# Designing a nanobody against a phage integrase family protein

This site asks a binder to handle opposite charges at close quarters. On a phage integrase family protein from Rhodospirillales, helices and an adjoining loop present acidic side chains mixed with arginines and exposed leucines, so a group that complements one residue may sit badly beside the next. All structures and binding outcomes here are computed predictions, and none has been measured.

Target sequence: MSRLRERMIEDMTLAGMAPESQRAYLRSVRQLAAYYRRSPDHLGEDDVRTYLVGLVDKGVARGTFKTALFGIKFFFTRTLDVDWDLFKKDDFGFRNRSGCRMPFPMSTSAVCWAA

Starting nanobody: EVQLLESGGGLVQAGDSLRLSCAASGRTSLLRRMGWFRQAPGKEREFVAAINLIIGTTYYADSVKGRFTISRDNAKNTVYLQMNSLKPEDTAIYYCAAKTGLTIGAVPDEGAYDYWGQGTQVTVSS

Modelled complex:
């Protein structure tokens, strides 16, 4: 855990992230790990998808979801170097699409998230 | 900076085995993935194999699955490519490549890799 945290900090620093943003991203990964009571490197794509959908279903604030999504995406794609479809498109339910759940208008593109 | 040094290339007969090594030096803590690409004369460089240095997942091009095995020794910052049942069409310059967390890119996309070795020649005669 602390080794992965150090690697993530290194990645965020090289990406030019401010200390406040780095703390927010680290908190997001810690919350994910705490939710499952497992080290985050042991979580699979479906685990992470379920967690993020769960935040949408609970109606968390747009900023809270955005920070969780971006921090978790950064960790898995940059620090763990996973190649998951989950992170290749903005397909979470914060976009308006016909016949889809309408959480928040955060983008000019709409993506349907089917339950 | 990261430097990559390939070794183990050579001339072998079809059906033989060969093991390539790629030793990484410098700021190796930045590395997240290492892999191999190859380029035959007159052809585009193509993906061969890669390994995730953090969680250990391996990836292979369809043309080498079941014949090539990629592995790592994290203590030595070295990645190996065991090439079995070599064919004349495996003849190419083999390049080691490494990716940091600075980029996001698909495993077979050579543009995703930040550091490259000089290459080592593998020639498989009939």
């Amino acid at each position: 855990m602390s080794r992965l945290r150090e690697r993530m900090i290194e990645d965020m620093t090289l990406a030019g992230m401010a200390p406040e943003s780095q703390r927010a991203y680290l908190r997001s990964v810690r919350q994910l790990a705490a939710y499952y009571r497992r080290s985050p490197d042991h979580l699979g794509e479906d685990d992470v998808r379920t967690y993020l959908v769960g935040l949408v279903d609970k109606g968390v604030a747009r900023g809270t979801f955005k920070t969780a999504l971006f921090g978790i995406k950064f960790f898995f794609t940059r620090t763990l170097d996973v190649d998951w479809d989950l992170f290749k498109k903005d397909d979470f339910g914060f976009r308006n699409r016909s016949g889809c759940r309408m959480p928040f208008p955060m983008s000019t593109s709409a993506v349907c998230w089917a339950a | 900076e990261v430097q990559l040094l390939e070794s183990g290339g050579g001339l072998v007969q079809a059906g033989d085995s060969l093991r390539l090594s790629c030793a990484a030096s410098g700021r190796t803590s930045l590395l997240r993935r290492m892999g191999w690409f190859r380029q035959a004369p007159g052809k585009e460089r193509e993906f061969v194999a890669a390994i995730n240095l953090i969680i250990g997942t391996t990836y292979y091009a369809d043309s080498v699955k079941g014949r090539f095995t990629i592995s790592r020794d994290n203590a030595k910052n070295t990645v190996y490519l065991q090439m079995n049942s070599l064919k004349p069409e495996d003849t190419a310059i083999y390049y080691c490549a490494a990716k940091t967390g600075l980029t996001i890119g698909a495993v077979p996309d050579e543009g995703a890799y930040d550091y490259w070795g000089q290459g080592t020649q593998v020639t498989v005669s009939s």

Residues are numbered sequentially along each chain, without an antibody numbering scheme. The nanobody's CDR1 initially faces target R7, E10, D11 and L14, its CDR2 meets target L80 and D81, and its CDR3 reaches target L14, T77, R78 and D81. Every mutation is in the binder, and each mutant is compared with the parent sequence, meaning the best design so far.

## R27L and N52F

Binder R27 in CDR1 has no lasting contact, while N52 in CDR2 hydrogen-bonds to the backbone of target L80 and D81. The mutant ranks lower. L27 stays off the target, and F52 rests against D81 without the hydrogen bonds. A phenyl ring cannot replace an amide's polar contacts, which may explain the loss, although R27L could contribute.

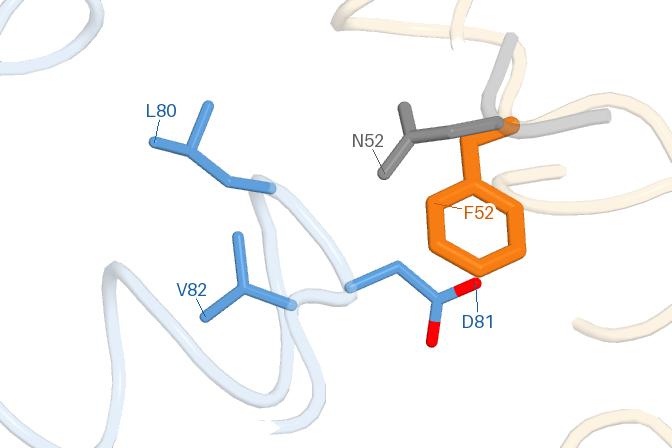
N52F near target L80, D81 and V82, with the old side chain gray, the new one orange and target residues blue. The close-ups each come from a single predicted structure, whose polar contacts are dashed; the text counts only contacts that most of the models share.

## I104T and A106P

In CDR3, I104 lies against target T77 and R78, and A106 makes no steady contact. Predicted affinity is essentially unchanged, and the parent sequence stays. T104 keeps the R78 contact and P106 remains uninvolved, suggesting that a smaller, more polar side chain is acceptable at 104.

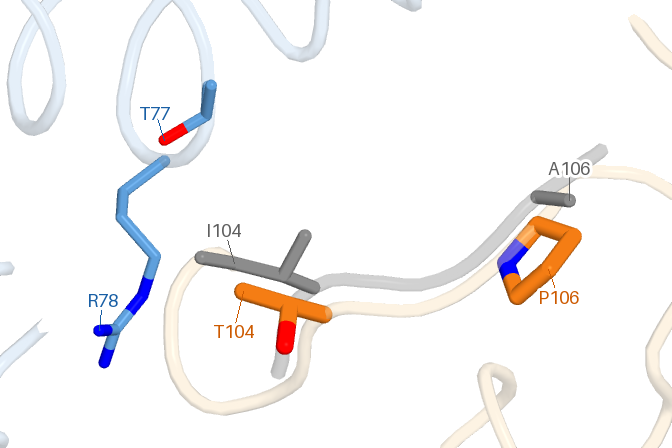
I104T and A106P, shown with target T77 and R78.

## L30F, G101Y and I104A

Binder L30 touches target L14, the backbone of G101 hydrogen-bonds to target R78, and I104 meets target T77 and R78. Together these mutations rank lower. F30 keeps L14, but Y101 lies against D11 and L14 without the backbone bond, and A104 loses touch with the target. New contacts elsewhere, including binder V107 with target D83, apparently fail to compensate.

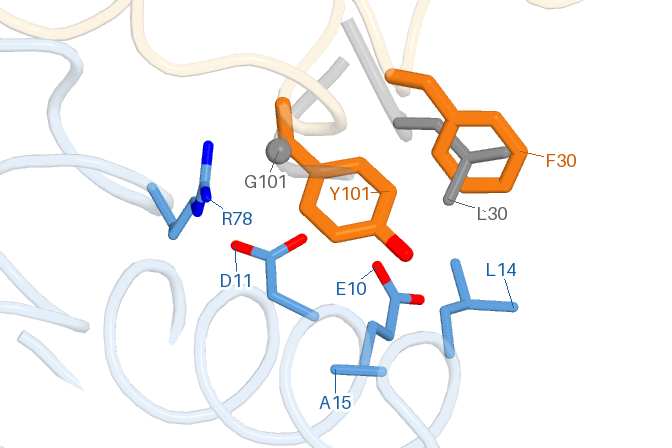
G101Y and L30F beside target E10, D11, L14, A15 and R78.

## S29Y, G101M and I104Y

Binder S29 hydrogen-bonds to target E10 and, through backbone, to R7. G101 bonds to target R78, and I104 contacts T77 and R78. Predicted affinity is far lower, and no reliable binding arrangement emerges. All three replacements add bulk, so crowding is plausible, but its source cannot be located.

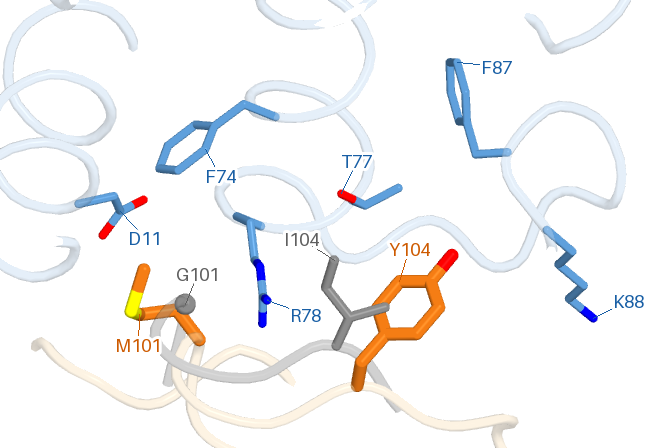
G101M and I104Y with target D11, F74, T77, R78, F87 and K88.

## L30F and R32G

Binder L30 contacts target L14. Nearby, binder R32 forms a salt bridge with target D11, hydrogen-bonds to the backbone of R7 and T79, and lies against R7, T79 and D81, despite sharing R7's positive charge. This mutant ranks far lower and cannot be placed with confidence. Glycine removes a side chain that links the helix to the loop, making it the likelier cause, though it is not tested alone.

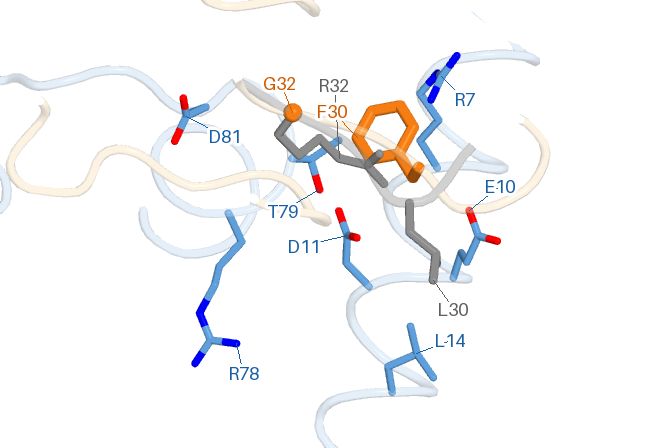
R32G and L30F laid onto the earlier design's pose, near target R7, D11, L14, T79 and D81.

## S29Y and N52Y

These mutations replace small polar residues: S29, bonded to target R7 and E10, and N52, bonded to the backbone of target L80 and D81. The pair has far lower predicted affinity, and the model settles on no dependable complex. Either ring might disrupt the local hydrogen bonding.

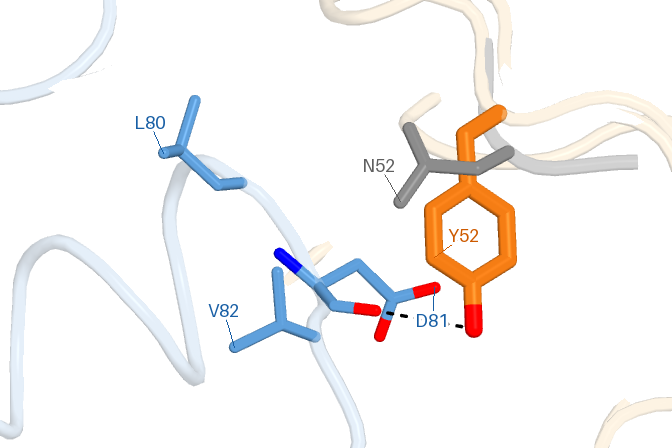
N52Y next to target L80, D81 and V82.

## L102Y

L102 in CDR3 meets target L14 and makes a backbone hydrogen bond to target R78. With tyrosine here, the design ranks lower. Y102 still touches L14, but the backbone bond disappears, as do the contacts of binder L30 with L14 and binder R32 with R7. Binder Y59 and V107 now reach target D83. The larger ring probably shifts the nanobody away from its fit along the helix.

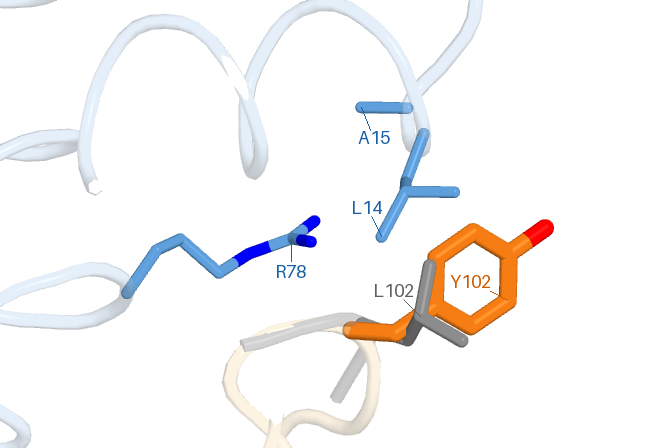
L102Y alongside target L14, A15 and R78.

## R32K and I104T

Binder R32 spans target R7, D11, T79 and D81, while I104 sits against target T77 and R78. The mutant ranks higher and becomes the parent sequence. K32 retains the D11 salt bridge, the bond to T79's backbone and the D81 contact, and T104 only grazes R78. Binder I55 gains target L80, and binder V107 gains target D83. Less contact with the positive R7 may help, but neither mutation is isolated.

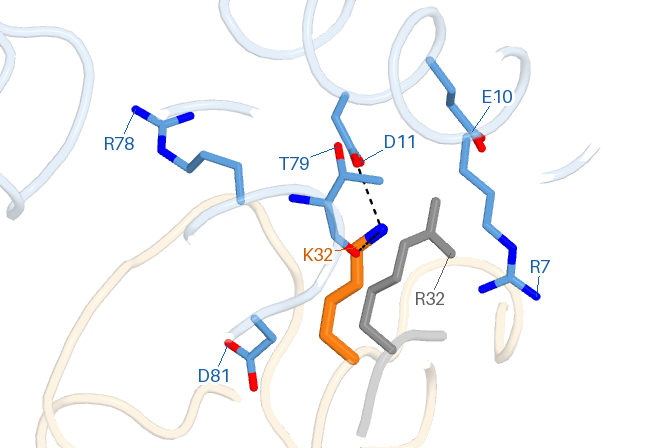
R32K among target R7, E10, D11, R78, T79 and D81.

## I55L

I55 in CDR2 now rests on target L80. Changing it to leucine gives higher predicted affinity, and the mutation is carried forward. L55 touches the same residue, so the contacts alone do not explain the gain. Leucine branches farther from the backbone and may fit this hydrophobic partner more comfortably.

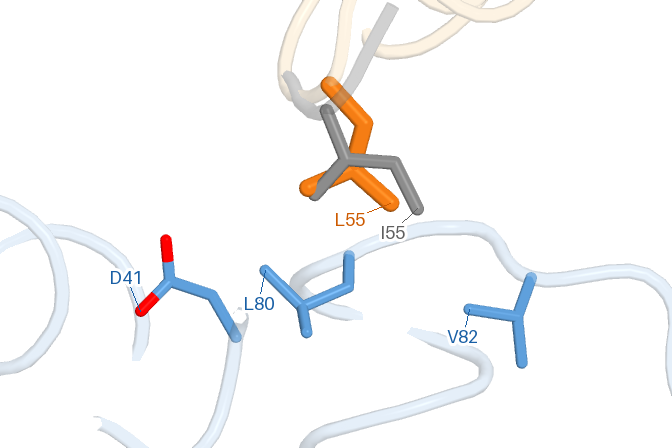
I55L with target D41, L80 and V82.

## L30E and R33K

In this parent sequence, L30 touches target L14, and R33 in CDR1 lies against target D81 and forms a salt bridge with it. The mutant ranks far lower, with no trustworthy placement. Glutamate brings negative charge near target E10 and D11, while lysine keeps the charge at 33 but loses arginine's broad hydrogen-bonding group. Either could be responsible.

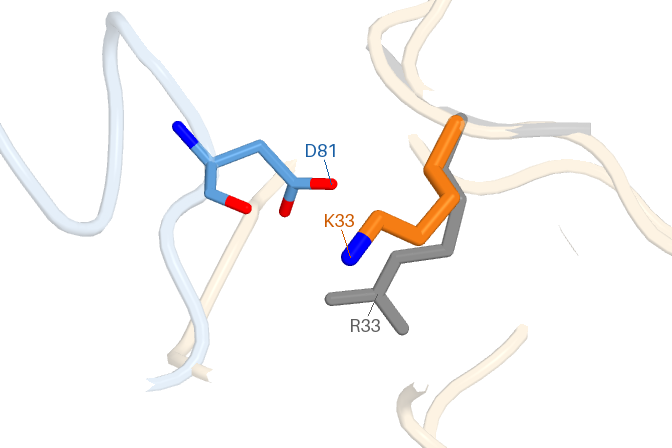
R33K laid onto the earlier design's pose beside target D81.

## K32Y

Binder K32 pairs with target D11, contacts T79 and D81, and sits close to the like charge of R7. Predicted affinity is lower with tyrosine. The nanobody adopts a different pose, in which Y32 touches target V53, V56 and D57 and hydrogen-bonds to D57. This suggests that a positive charge at 32 helps hold it at the original site.

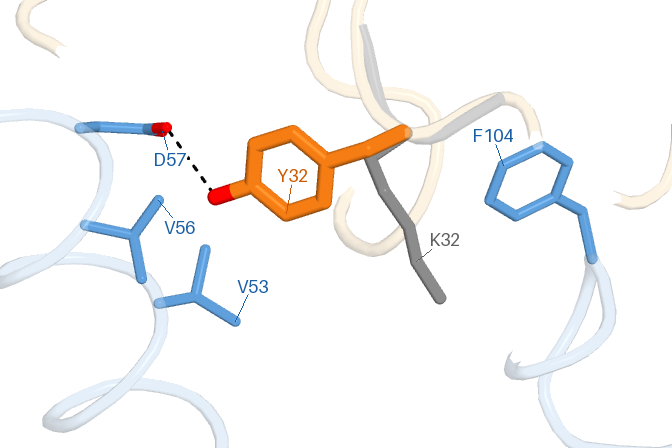
K32Y with the old binder laid onto the new pose, showing target V53, V56, D57 and F104.

## K32R, P108Q and D114N

K32 again starts from its salt bridge with target D11 and its contacts with T79 and D81, whereas P108 and D114 in CDR3 have no steady partners. This combination ranks higher, and all three mutations enter the parent sequence. R32 forms salt bridges with both target E10 and D11, bonds to R7's backbone and lies against R7 and T79. Binder T104 gains target T77, while V107 loses target D83.

Q108 and N114 stay out of contact, but could act through loop shape or the removal of a negative charge. Because lysine also appears in an improved mutant, arginine cannot be declared generally superior.

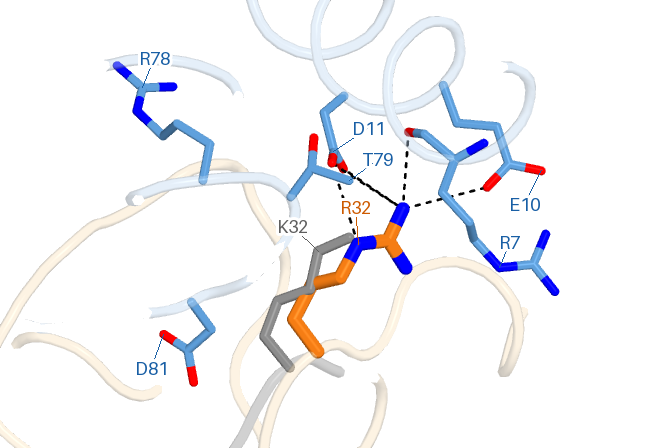
K32R amid target R7, E10, D11, R78, T79 and D81.

## T104G

Binder T104 now contacts target T77 and R78. Removing its side chain leaves the design ranked lower. G104 only brushes those residues, and binder L102 loses target L14. Threonine or isoleucine probably supplies enough bulk to seat CDR3, whereas glycine offers less surface and more flexibility.

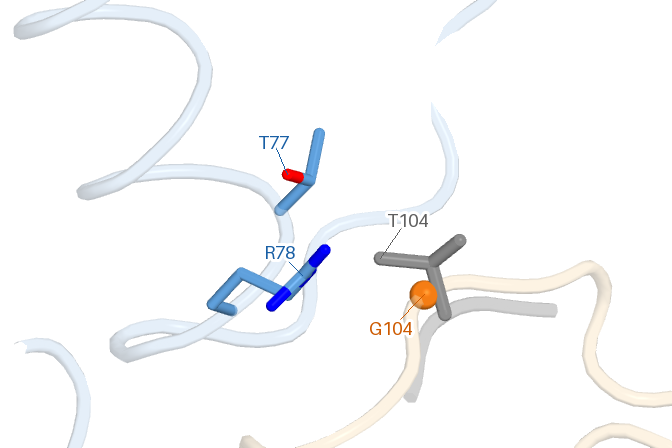
T104G near target T77 and R78.

## L30F and R33L

Binder L30 now just skims target E10, while R33 retains its salt bridge with target D81. Predicted affinity is far lower, and the complex is too uncertain to interpret. Leucine cannot pair with aspartate, which offers a likely reason. However, L30F occurs only in lower-ranking combinations and may share the blame.

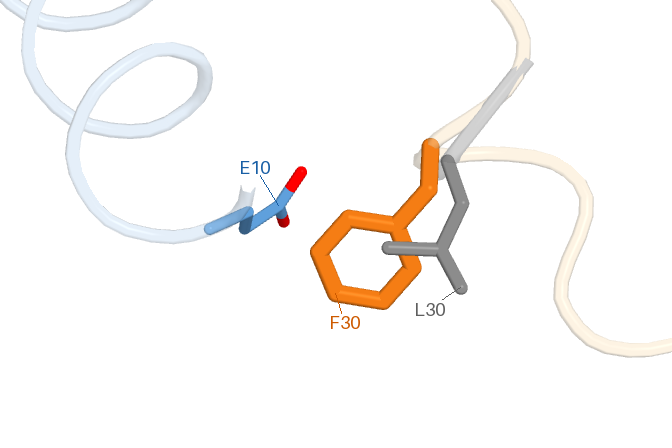
L30F laid onto the earlier design's pose next to target E10.

## K99N

K99 in CDR3 also lies against target D81 and forms a salt bridge with it. This single mutation ranks far lower. N99 still hydrogen-bonds to D81, but binder R32 gives up target R7 and E10 and gains contacts with T79's backbone and D81. A short, neutral side chain seems a poor substitute for lysine's charge and reach.

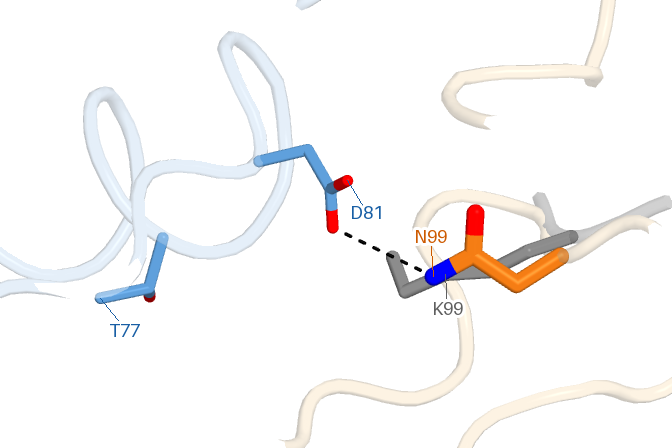
K99N with target T77 and D81.

## S29Q and N52R

Binder S29 now has only slight contact with target R7 and E10, and N52 still bonds to the backbone of target L80 and D81. The mutant ranks about level with the parent sequence, which is retained. Q29 remains peripheral, while R52 keeps the D81 backbone bond and lies against D81 and V82. Position 52 can evidently hold a larger residue, perhaps provided that it preserves this bond.

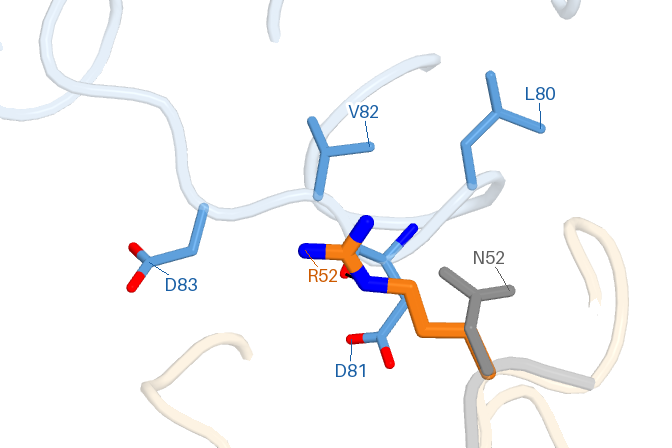
N52R beside target L80, D81, V82 and D83.

## N52E, T100V and L102M

Binder N52 bonds to the backbone of target L80 and D81, T100 has no stable contact, and L102 touches target L14. The result is a far lower predicted affinity, without a credible docking position. Glutamate could be repelled by D81 and cannot donate asparagine's hydrogen bonds, but the two CDR3 mutations may also matter.

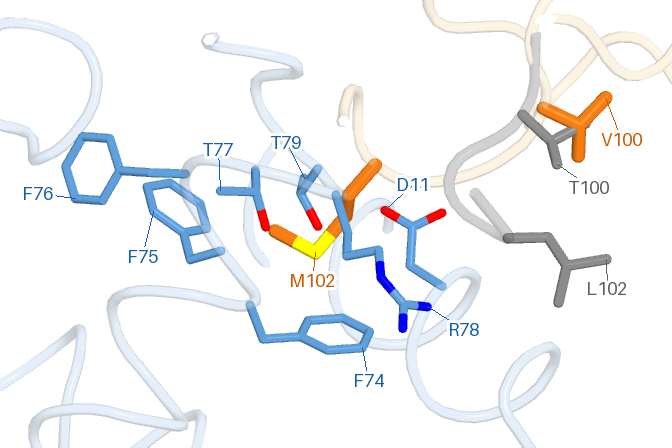
L102M and T100V laid onto the earlier design's pose, with target D11, F74, T77, R78 and T79.

## The resulting design and what the target favors

The best design is the mutant made with K32R, P108Q and D114N. It differs from the start by I55L, I104T, P108Q and D114N, since position 32 has returned to arginine. It ranks far higher than the starting nanobody, and its interface is predicted with confidence.

Final sequence: EVQLLESGGGLVQAGDSLRLSCAASGRTSLLRRMGWFRQAPGKEREFVAAINLILGTTYYADSVKGRFTISRDNAKNTVYLQMNSLKPEDTAIYYCAAKTGLTTGAVQDEGAYNYWGQGTQVTVSS

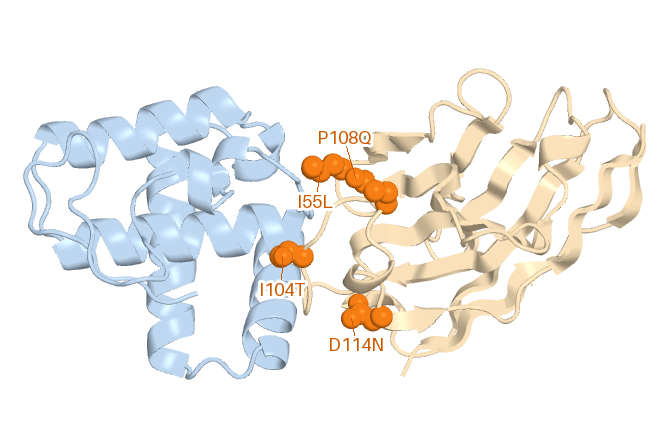
The whole final complex, with the target pale blue, the binder pale orange and side chains that differ from the start as orange spheres.

The predictions favor positive side chains aimed at the target's acidic residues. Binder position 32 suits arginine or lysine at target D11, with arginine also reaching E10. Binder K99 and R33 pair with target D81, and the evidence is firmest for K99, which is tested alone. Position 52 appears to need a hydrogen-bond donor for the backbone of that loop.

Around these polar contacts, the models prefer moderate size: leucine at binder 55 against target L80, leucine at 102 against target L14, and threonine or isoleucine at 104 against target T77 and R78. Glycine at 101 preserves a backbone bond to R78.

The predictions argue against removing the positive charges, stripping the side chain from 104 or placing tyrosine at 102. With less certainty, because they occur only in combinations, they also disfavor aromatic residues at 29, 30, 52 and 101 and glutamate at 30 or 52.